The target was a plasmid stabilization protein from the Parcubacteria group.

Target sequence: MNVQYREKALAQLLKLSLTERKRILDKIDFFAEQEQPLDFAKRLTGHESYRFRIGNYRAIFDIEEGEIVVLLVVKREGAYRNL

Starting antibody Fv, numbered sequentially along each chain: VH: DVQLQESGPSLVKPSQTLSLTCSVTGDSISSGFWSWIRKFPGNRLEYMGYVFHSGGADYNPSLKSRISITRDTSKNQYYLDLNSVTTEDTATYYCANNGFAYWGQGTLVTVSA VL: DIVLTQSPATLSVTPGNSVSLSCRASQSVSSMLHWYQQKSHESPRLLIKAVSYRASGIPSRFSGSGSGTDFTLSINSVETEDFGMYFCQQSYSLPLTFGGGTKLEIK

Predicted complex (target, then binder):
């Protein structure tokens, strides 16, 4: 499954250390390459979006035209403030 | 508007330490990453490393034994120290902000006896 | 280190025509691929961040595409001010690396 990043998610990734950034990017790519990527995700309660859990981070995403579209990349305490 | 300006010597002798300053206006170095990049003769760009807002730094492994990038948040400046230079360190040195949207004008440093 | 290979090394074009510049990574860089313009005696100028997002103030004739290992910078209707060097750069893995550049020159 292809992965796209919205500008806000990219800005959040660019603020992270290179080690944390690479870990998050690699995990998202790993999930997207699985036969059933959503098996690694949870749907947000009361929202159309999903999340991947990556250590202390959450990647909030939608499915658009068969692609994973990452909207936010935040620490778990901040994940709900941006929704 | 963010502005970065390199300052330091234009000529350094082999085996000495190259020391440069980047002065930043229009943004605080207390947040984000602040980088040094150099351009060799022949248009090859090399990323040298950065200092993170907490004071930690990460370096290009090829330079790790010789490089130090530090900061002074009270002066809104960050610094490059490159030890034991050779003529192969002759380059134009740039400072740049996180995301590389803003670059200094560059300073040519020549390493020559 | 991730090697970025840019092609062609030199591209000659008549103003008004369109061109595409290639950047190939030795391994996946995800979406962490950026494009810069550098004119003689100037600092690099960020054009495109993260494959396809134009930086502030960049004309819409510049666009980027690609994923993983293969990336393209497109310039529609080249203007005389566009001549100069173009570099790709990855921010996926340390050390950050740049491509060798493509020189865009007047035909």
């Amino acid at each position: 499954m292809n992965v796209q990043y919205r500008e806000k998610a990219l800005a959040q990734l660019l603020k992270l250390s290179l080690t944390e950034r690479k870990r998050i990017l690699d995990k998202i790519d790993f999930f997207a390459e699985q036969e059933q990527p959503l098996d690694f995700a949870k749907r947000l309660t009361g929202h159309e979006s999903y999340r991947f859990r990556i250590g202390n981070y959450r990647a909030i995403f939608d499915i658009e035209e068969g692609e994973i579209v990452v909207l936010l990349v935040v620490k778990r305490e901040g994940a709900y403030r941006n929704l | 508007d963010v502005q970065l300006q390199e300052s330091g010597p234009s000529l350094v002798k082999p085996s000495q330490t190259l020391s440069l300053t980047c002065s930043v206006t229009g943004d605080s170095i207390s947040s984000g990453f602040w980088s040094w990049i150099r351009k060799f003769p022949g248009n090859r760009l090399e990323y040298m490393g950065y200092v993170f807002h907490s004071g930690g730094a990460d370096y290009n492994p090829s330079l790790k034994s010789r490089i130090s990038i530090t900061r002074d948040t009270s002066k809104n400046q960050y610094y490059l120290d490159l030890n034991s230079v050779t003529t192969e360190d002759t380059a134009t040195y740039y400072c740049a902000n996180n995301g590389f949207a803003y670059w200094g004008q560059g300073t040519l440093v020549t390493v020559s006896a | 280190d991730i090697v970025l290979t840019q092609s062609p090394a030199t591209l000659s074009v008549t103003p008004g025509n369109s061109v595409s510049l290639s950047c190939r990574a030795s391994q996946s860089v995800s979406s962490m691929l950026h494009w810069y313009q550098q004119k003689s005696h100037e600092s690099p100028r960020l054009l495109i961040k993260a494959v396809s997002y134009r930086a502030s103030g960049i004309p819409s004739r510049f666009s980027g595409s690609g994923s993983g290992t293969d990336f393209t910078l497109s310039i529609n209707s080249v203007e005389t001010e566009d001549f100069g060097m173009y570099f790709c750069q990855q921010s996926y893995s340390l050390p950050l690396t740049f491509g060798g550049g493509t020189k865009l020159e007047i035909k």

All structures and effects on binding were computed by a model, not measured.

The first mutant combined heavy F33P and F52Y. F33 lay against the target's K15, L16 and S17, while F52 only grazed K15. Together, the mutations had a roughly neutral predicted influence on binding, and the starting design remained the incumbent. P33 made no lasting contact, but Y52 settled against target S17, perhaps offsetting the lost ring.

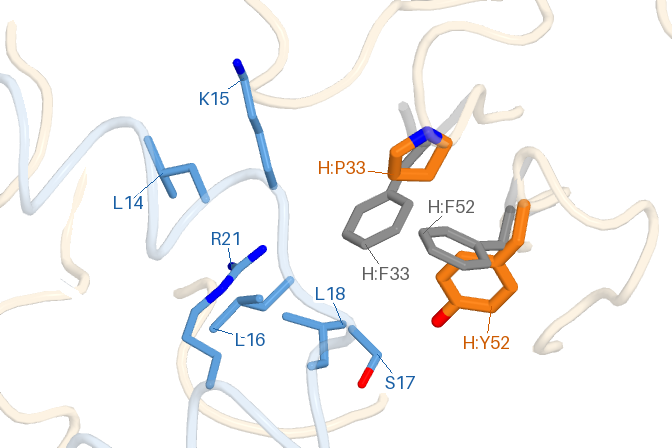
Heavy F33P and F52Y near target L14 to L18 and R21, with old side chains gray, new ones orange and target residues blue. Throughout, dashed lines are the polar contacts of just the one model drawn; only those that persist from model to model count as bonds in the text.

Next, heavy F33E replaced that same ring, alongside heavy A101K at a CDR-H3 position with no regular target contact. By the model's reckoning, this mutant was a weaker binder than the incumbent. It could not be placed reliably on the target. A carboxylate may suit the surface around target L16 poorly, though the new lysine could also be responsible.

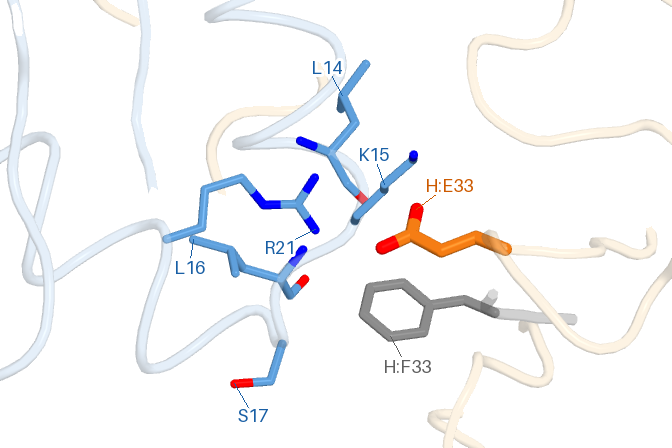
Heavy F33E beside target L14 to S17 and R21.

Heavy G32H changed a CDR-H1 glycine that did not engage the target. Basically, it pushed predicted binding downward. No convincing pose emerged, so contacts offer no explanation; the loop may need glycine's backbone freedom.

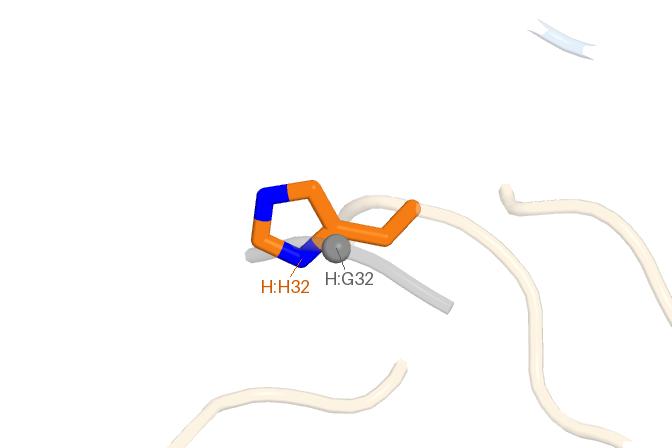
Heavy G32H, with no target residue near enough to draw.

Heavy Y50R and light S93I altered residues resting on target L18 and K22, respectively. When both were applied, predicted binding went down, and the model found no dependable pose. Arginine could be unwelcome beside a leucine on this basic stretch of helix, but the mutations were not separated.

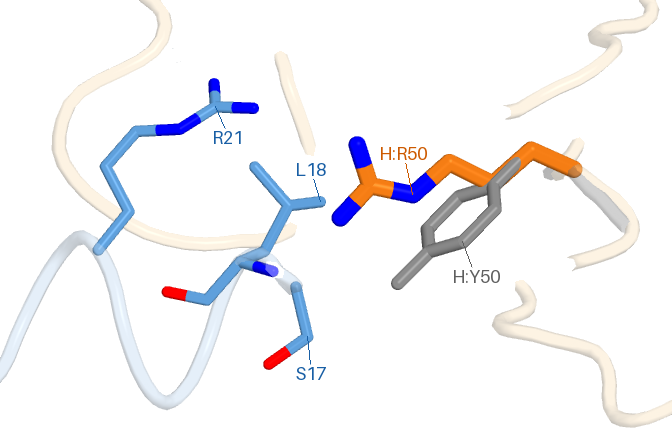
Heavy Y50R, laid onto the earlier design's pose, near target S17, L18 and R21.

Light S31I replaced a CDR-L1 serine that only brushed target V3 and Y5. This mutation strongly favored binding in the prediction, and the mutant became the incumbent. I31 nestled against target Y5 and L25. Light S30 now met L25 and hydrogen-bonded to D29, and light M32 reached L14, although light K49 lost its salt bridge to E7 and light Y92 left L25. The branched hydrocarbon probably filled a hydrophobic gap that serine was too small and polar to use.

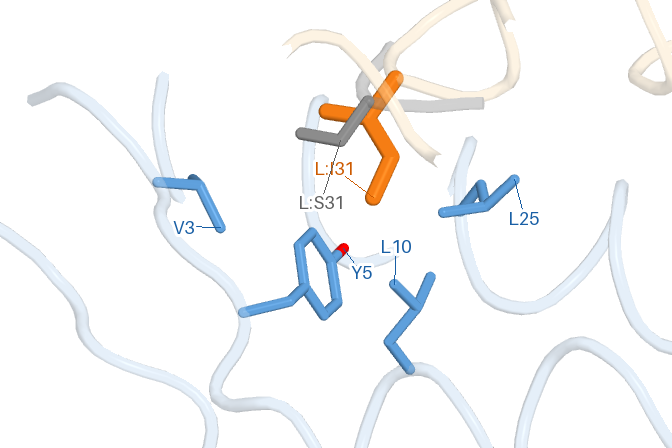
Light S31I among target V3, Y5, L10 and L25.

Heavy N98L came with light Y53A and L96Y. N98 and L96 lightly touched target L14 and L18, respectively, while Y53 covered L10 and hydrogen-bonded to the backbone of Y5. The model made this a far weaker binder than the incumbent. L98 lost touch with the target and A53 hardly reached L10, although Y96 lay against L18 and hydrogen-bonded to R21. Removing the ring from L10 is a plausible cause, though not an isolated one.

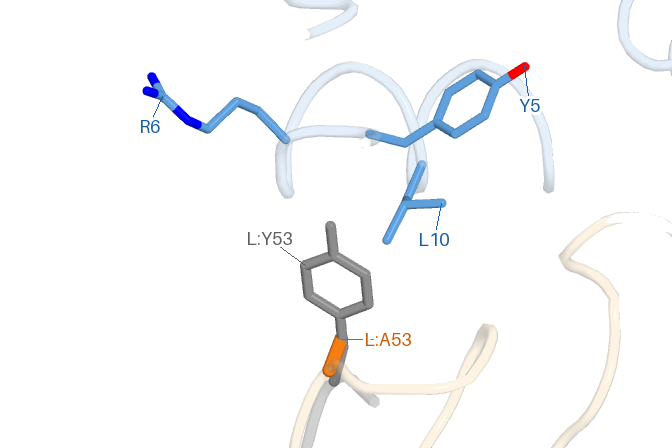
Light Y53A near target Y5, R6 and L10.

Light S93A trimmed a CDR-L3 serine that had no persistent contact in the incumbent. Predicted binding essentially did not move, so the serine was kept. Alanine also stayed clear of the target, suggesting that the hydroxyl contributed little.

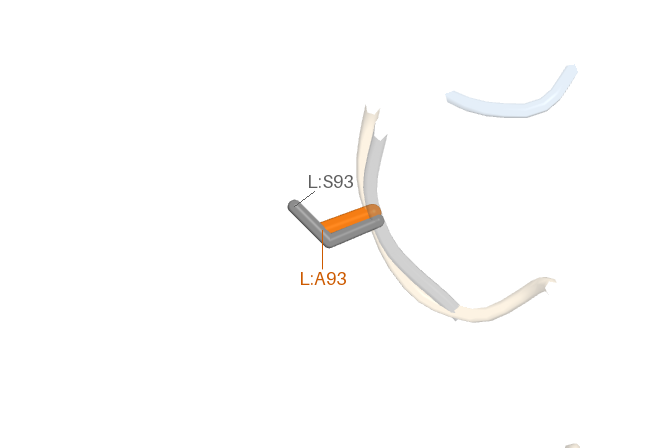
Light S93A, with no target residue within drawing range.

Heavy F33S was then combined with light I31W and S91D. F33 skimmed target L16 to L18, I31 sat against Y5 and L25, and S91 grazed L18 and R21. With these applied, modelled binding fell. D91 formed a salt bridge and a backbone hydrogen bond with target R21, and light Y92 regained L25. However, S33 made no stable contact, W31 lay on Q4 and Y5 without L25, and light S30 lost its bond to D29. Tryptophan may be too bulky for the space isoleucine filled.

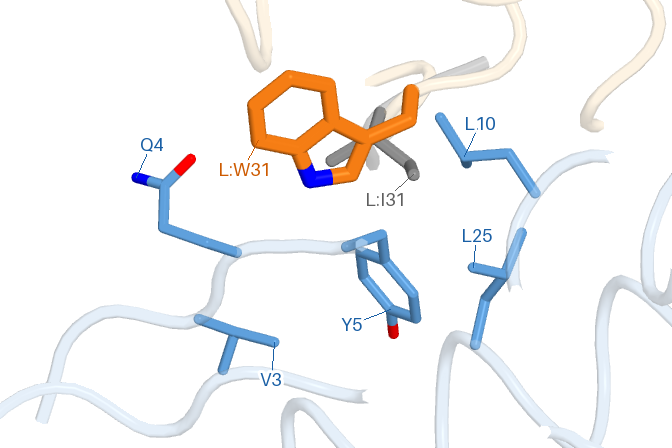
Light I31W among target V3, Q4, Y5, L10 and L25.

Light A50I and Y92D changed an alanine resting on target L10 and a tyrosine that lay along K22 and D26, hydrogen-bonding to the latter. The pair strongly disfavored predicted binding, leaving no trustworthy pose. Isoleucine might crowd L10, while aspartate would remove the ring and bring a negative charge toward D26; either could have mattered.

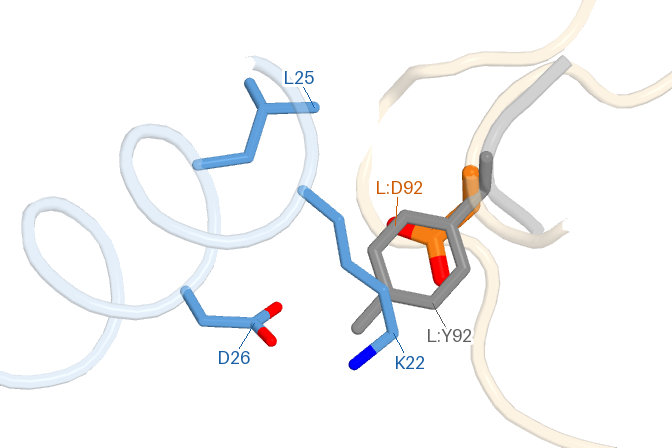
Light Y92D, laid onto the earlier design's pose, by target K22, L25 and D26.

Light L94N made a leucine in contact with target L18 polar. By the model's reckoning, the mutant bound about as well as the incumbent, which stayed. N94 still rested on L18, and light M32 picked up L13. This contact apparently did not require a hydrophobic side chain.

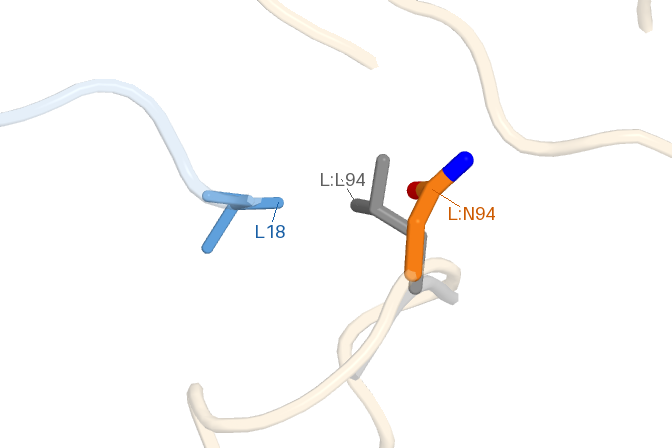
Light L94N next to target L18.

Heavy F33Y was tried with light S30N and I31K. F33 had only glancing contact with target L16 to L18, S30 touched L25 and hydrogen-bonded to D29, and I31 lay against Y5 and L25. The combination pushed predicted binding downward. Y33 hydrogen-bonded to target R21 and N30 kept the D29 bond, but neither N30 nor K31 held L25, and K31 merely brushed V3 to Y5. Light Y53 gained E7, while light Y92 traded packing on D26 for L25. Lysine probably substituted poorly for isoleucine in this hydrophobic spot.

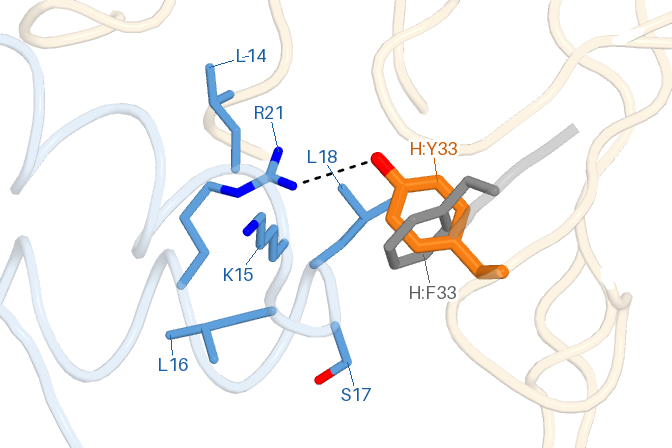
Heavy F33Y near target L14 to L18 and R21.

Heavy Y50F and light S30Y altered a tyrosine just reaching target L18 and the serine touching L25 and bonded to D29. With both in place, computed binding dropped steeply, and the pose became uncertain. A large ring may not fit where serine met D29, though the missing heavy-chain hydroxyl cannot be excluded.

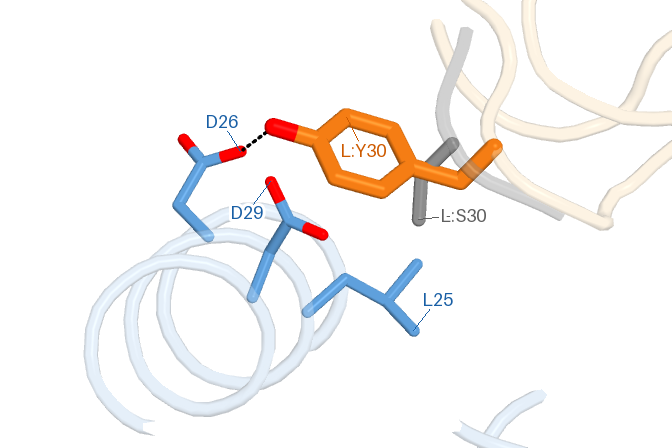
Light S30Y beside target L25, D26 and D29.

Light K49F changed a framework lysine then lacking any consistent contact, and light Y92K replaced the tyrosine on target K22 and D26. These mutations disfavored binding in the model. F49 only grazed L14, while K92 lay along K22 and L25 and formed a salt bridge with D26. Light M32 gained L13 and light S93 gained K22, but light I31 shifted from L25 to L10 and light S30 lost its D29 bond. The new ion pair may not have repaid the lost ring and the disturbance to CDR-L1.

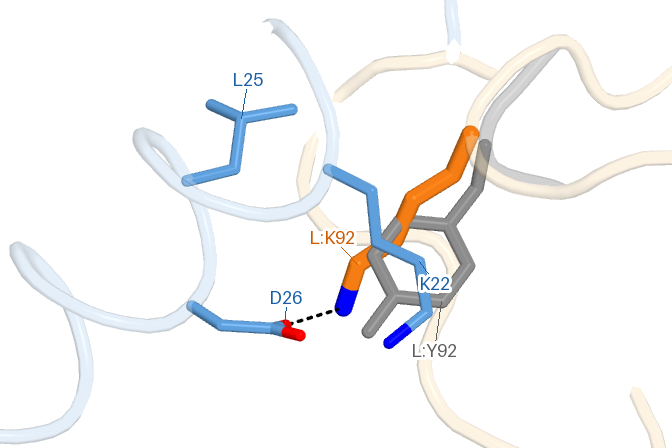
Light Y92K by target K22, L25 and D26.

Heavy G99N, at a CDR-H3 position without steady contact, came with light Y53F, which removed the hydroxyl from the ring that covered target L10 and hydrogen-bonded to the Y5 backbone. The model judged this mutant a stronger binder, and it became the incumbent. F53 lay against target R6, E7 and L10, while N99 made no regular contact. The ring seems to have mattered more than its hydrogen bond, although N99 could have helped by shaping its loop.

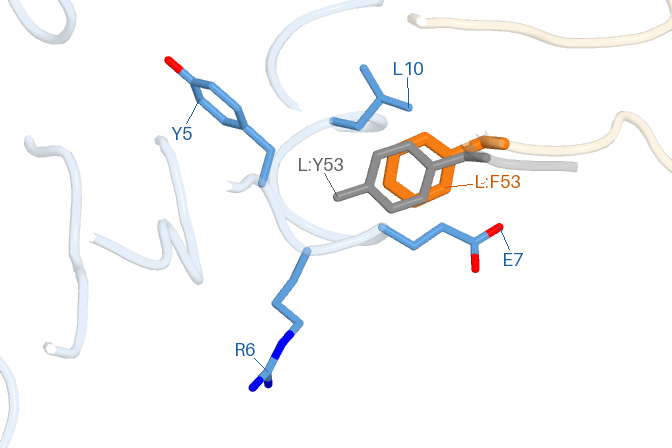
Light Y53F among target Y5, R6, E7 and L10.

Heavy S30T, at a position not engaging the target, accompanied light L94H and L96I, which replaced leucines resting on target L18. Together they pushed predicted binding upward, and all were carried forward. H94 and I96 both kept L18, and T30 stayed out of contact. Heavy N98 hydrogen-bonded to the L14 backbone, and light Y92 and S93 gained L25 and K22, respectively, while light I31 released L25. A reshaped fit around L18 may have seated the loops better, but no single mutation can be credited.

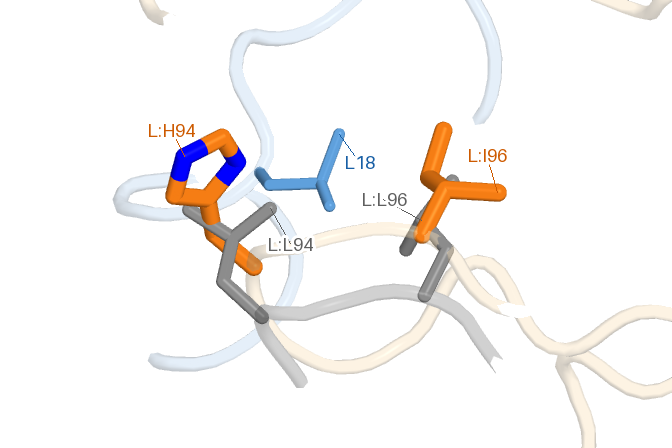
Light L96I and L94H around target L18.

This last incumbent was the best design overall, predicted to bind far better than the start and with a confidently modelled interface. It carried heavy S30T and G99N, and light S31I, Y53F, L94H and L96I.

Final sequence: VH: DVQLQESGPSLVKPSQTLSLTCSVTGDSITSGFWSWIRKFPGNRLEYMGYVFHSGGADYNPSLKSRISITRDTSKNQYYLDLNSVTTEDTATYYCANNNFAYWGQGTLVTVSA VL: DIVLTQSPATLSVTPGNSVSLSCRASQSVSIMLHWYQQKSHESPRLLIKAVSFRASGIPSRFSGSGSGTDFTLSINSVETEDFGMYFCQQSYSHPITFGGGTKLEIK

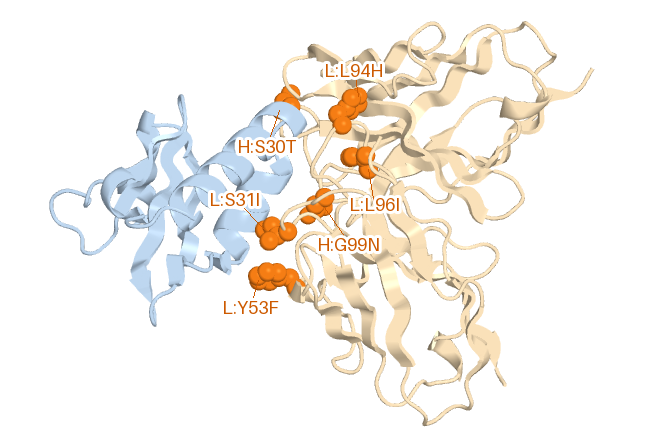
The final complex, with the target pale blue, the binder pale orange and side chains differing from the start as orange spheres.

For this target, the predictions favor covering its helical leucines and neighboring Y5, mostly with the light chain. The clearest preference is for a medium-sized, branched hydrophobe at light 31, against target Y5. Light M32 covers L13, L14 and L25, and a small light A50 and aromatic light F53 cover L10. Target L18 is met by light I96 and by light 94, which tolerates polar residues. Heavy F33 and F52 supply rings around target L16, and heavy N99 rests on L14 in the final model.

The favored polar contacts are light Y92 to target D26, light S91 to R21, heavy N98 to the L14 backbone and light K49 to E7, though the last came and went. New salt bridges and hydrogen bonds did not rescue mutants that gave up packing elsewhere. The predictions argue against replacing heavy G32 with histidine and, less surely because these mutations came in combinations, against tryptophan or lysine at light 31, charges at light 92, bulk at light 30 or 50, removing the ring at light 53, and replacing heavy Y50.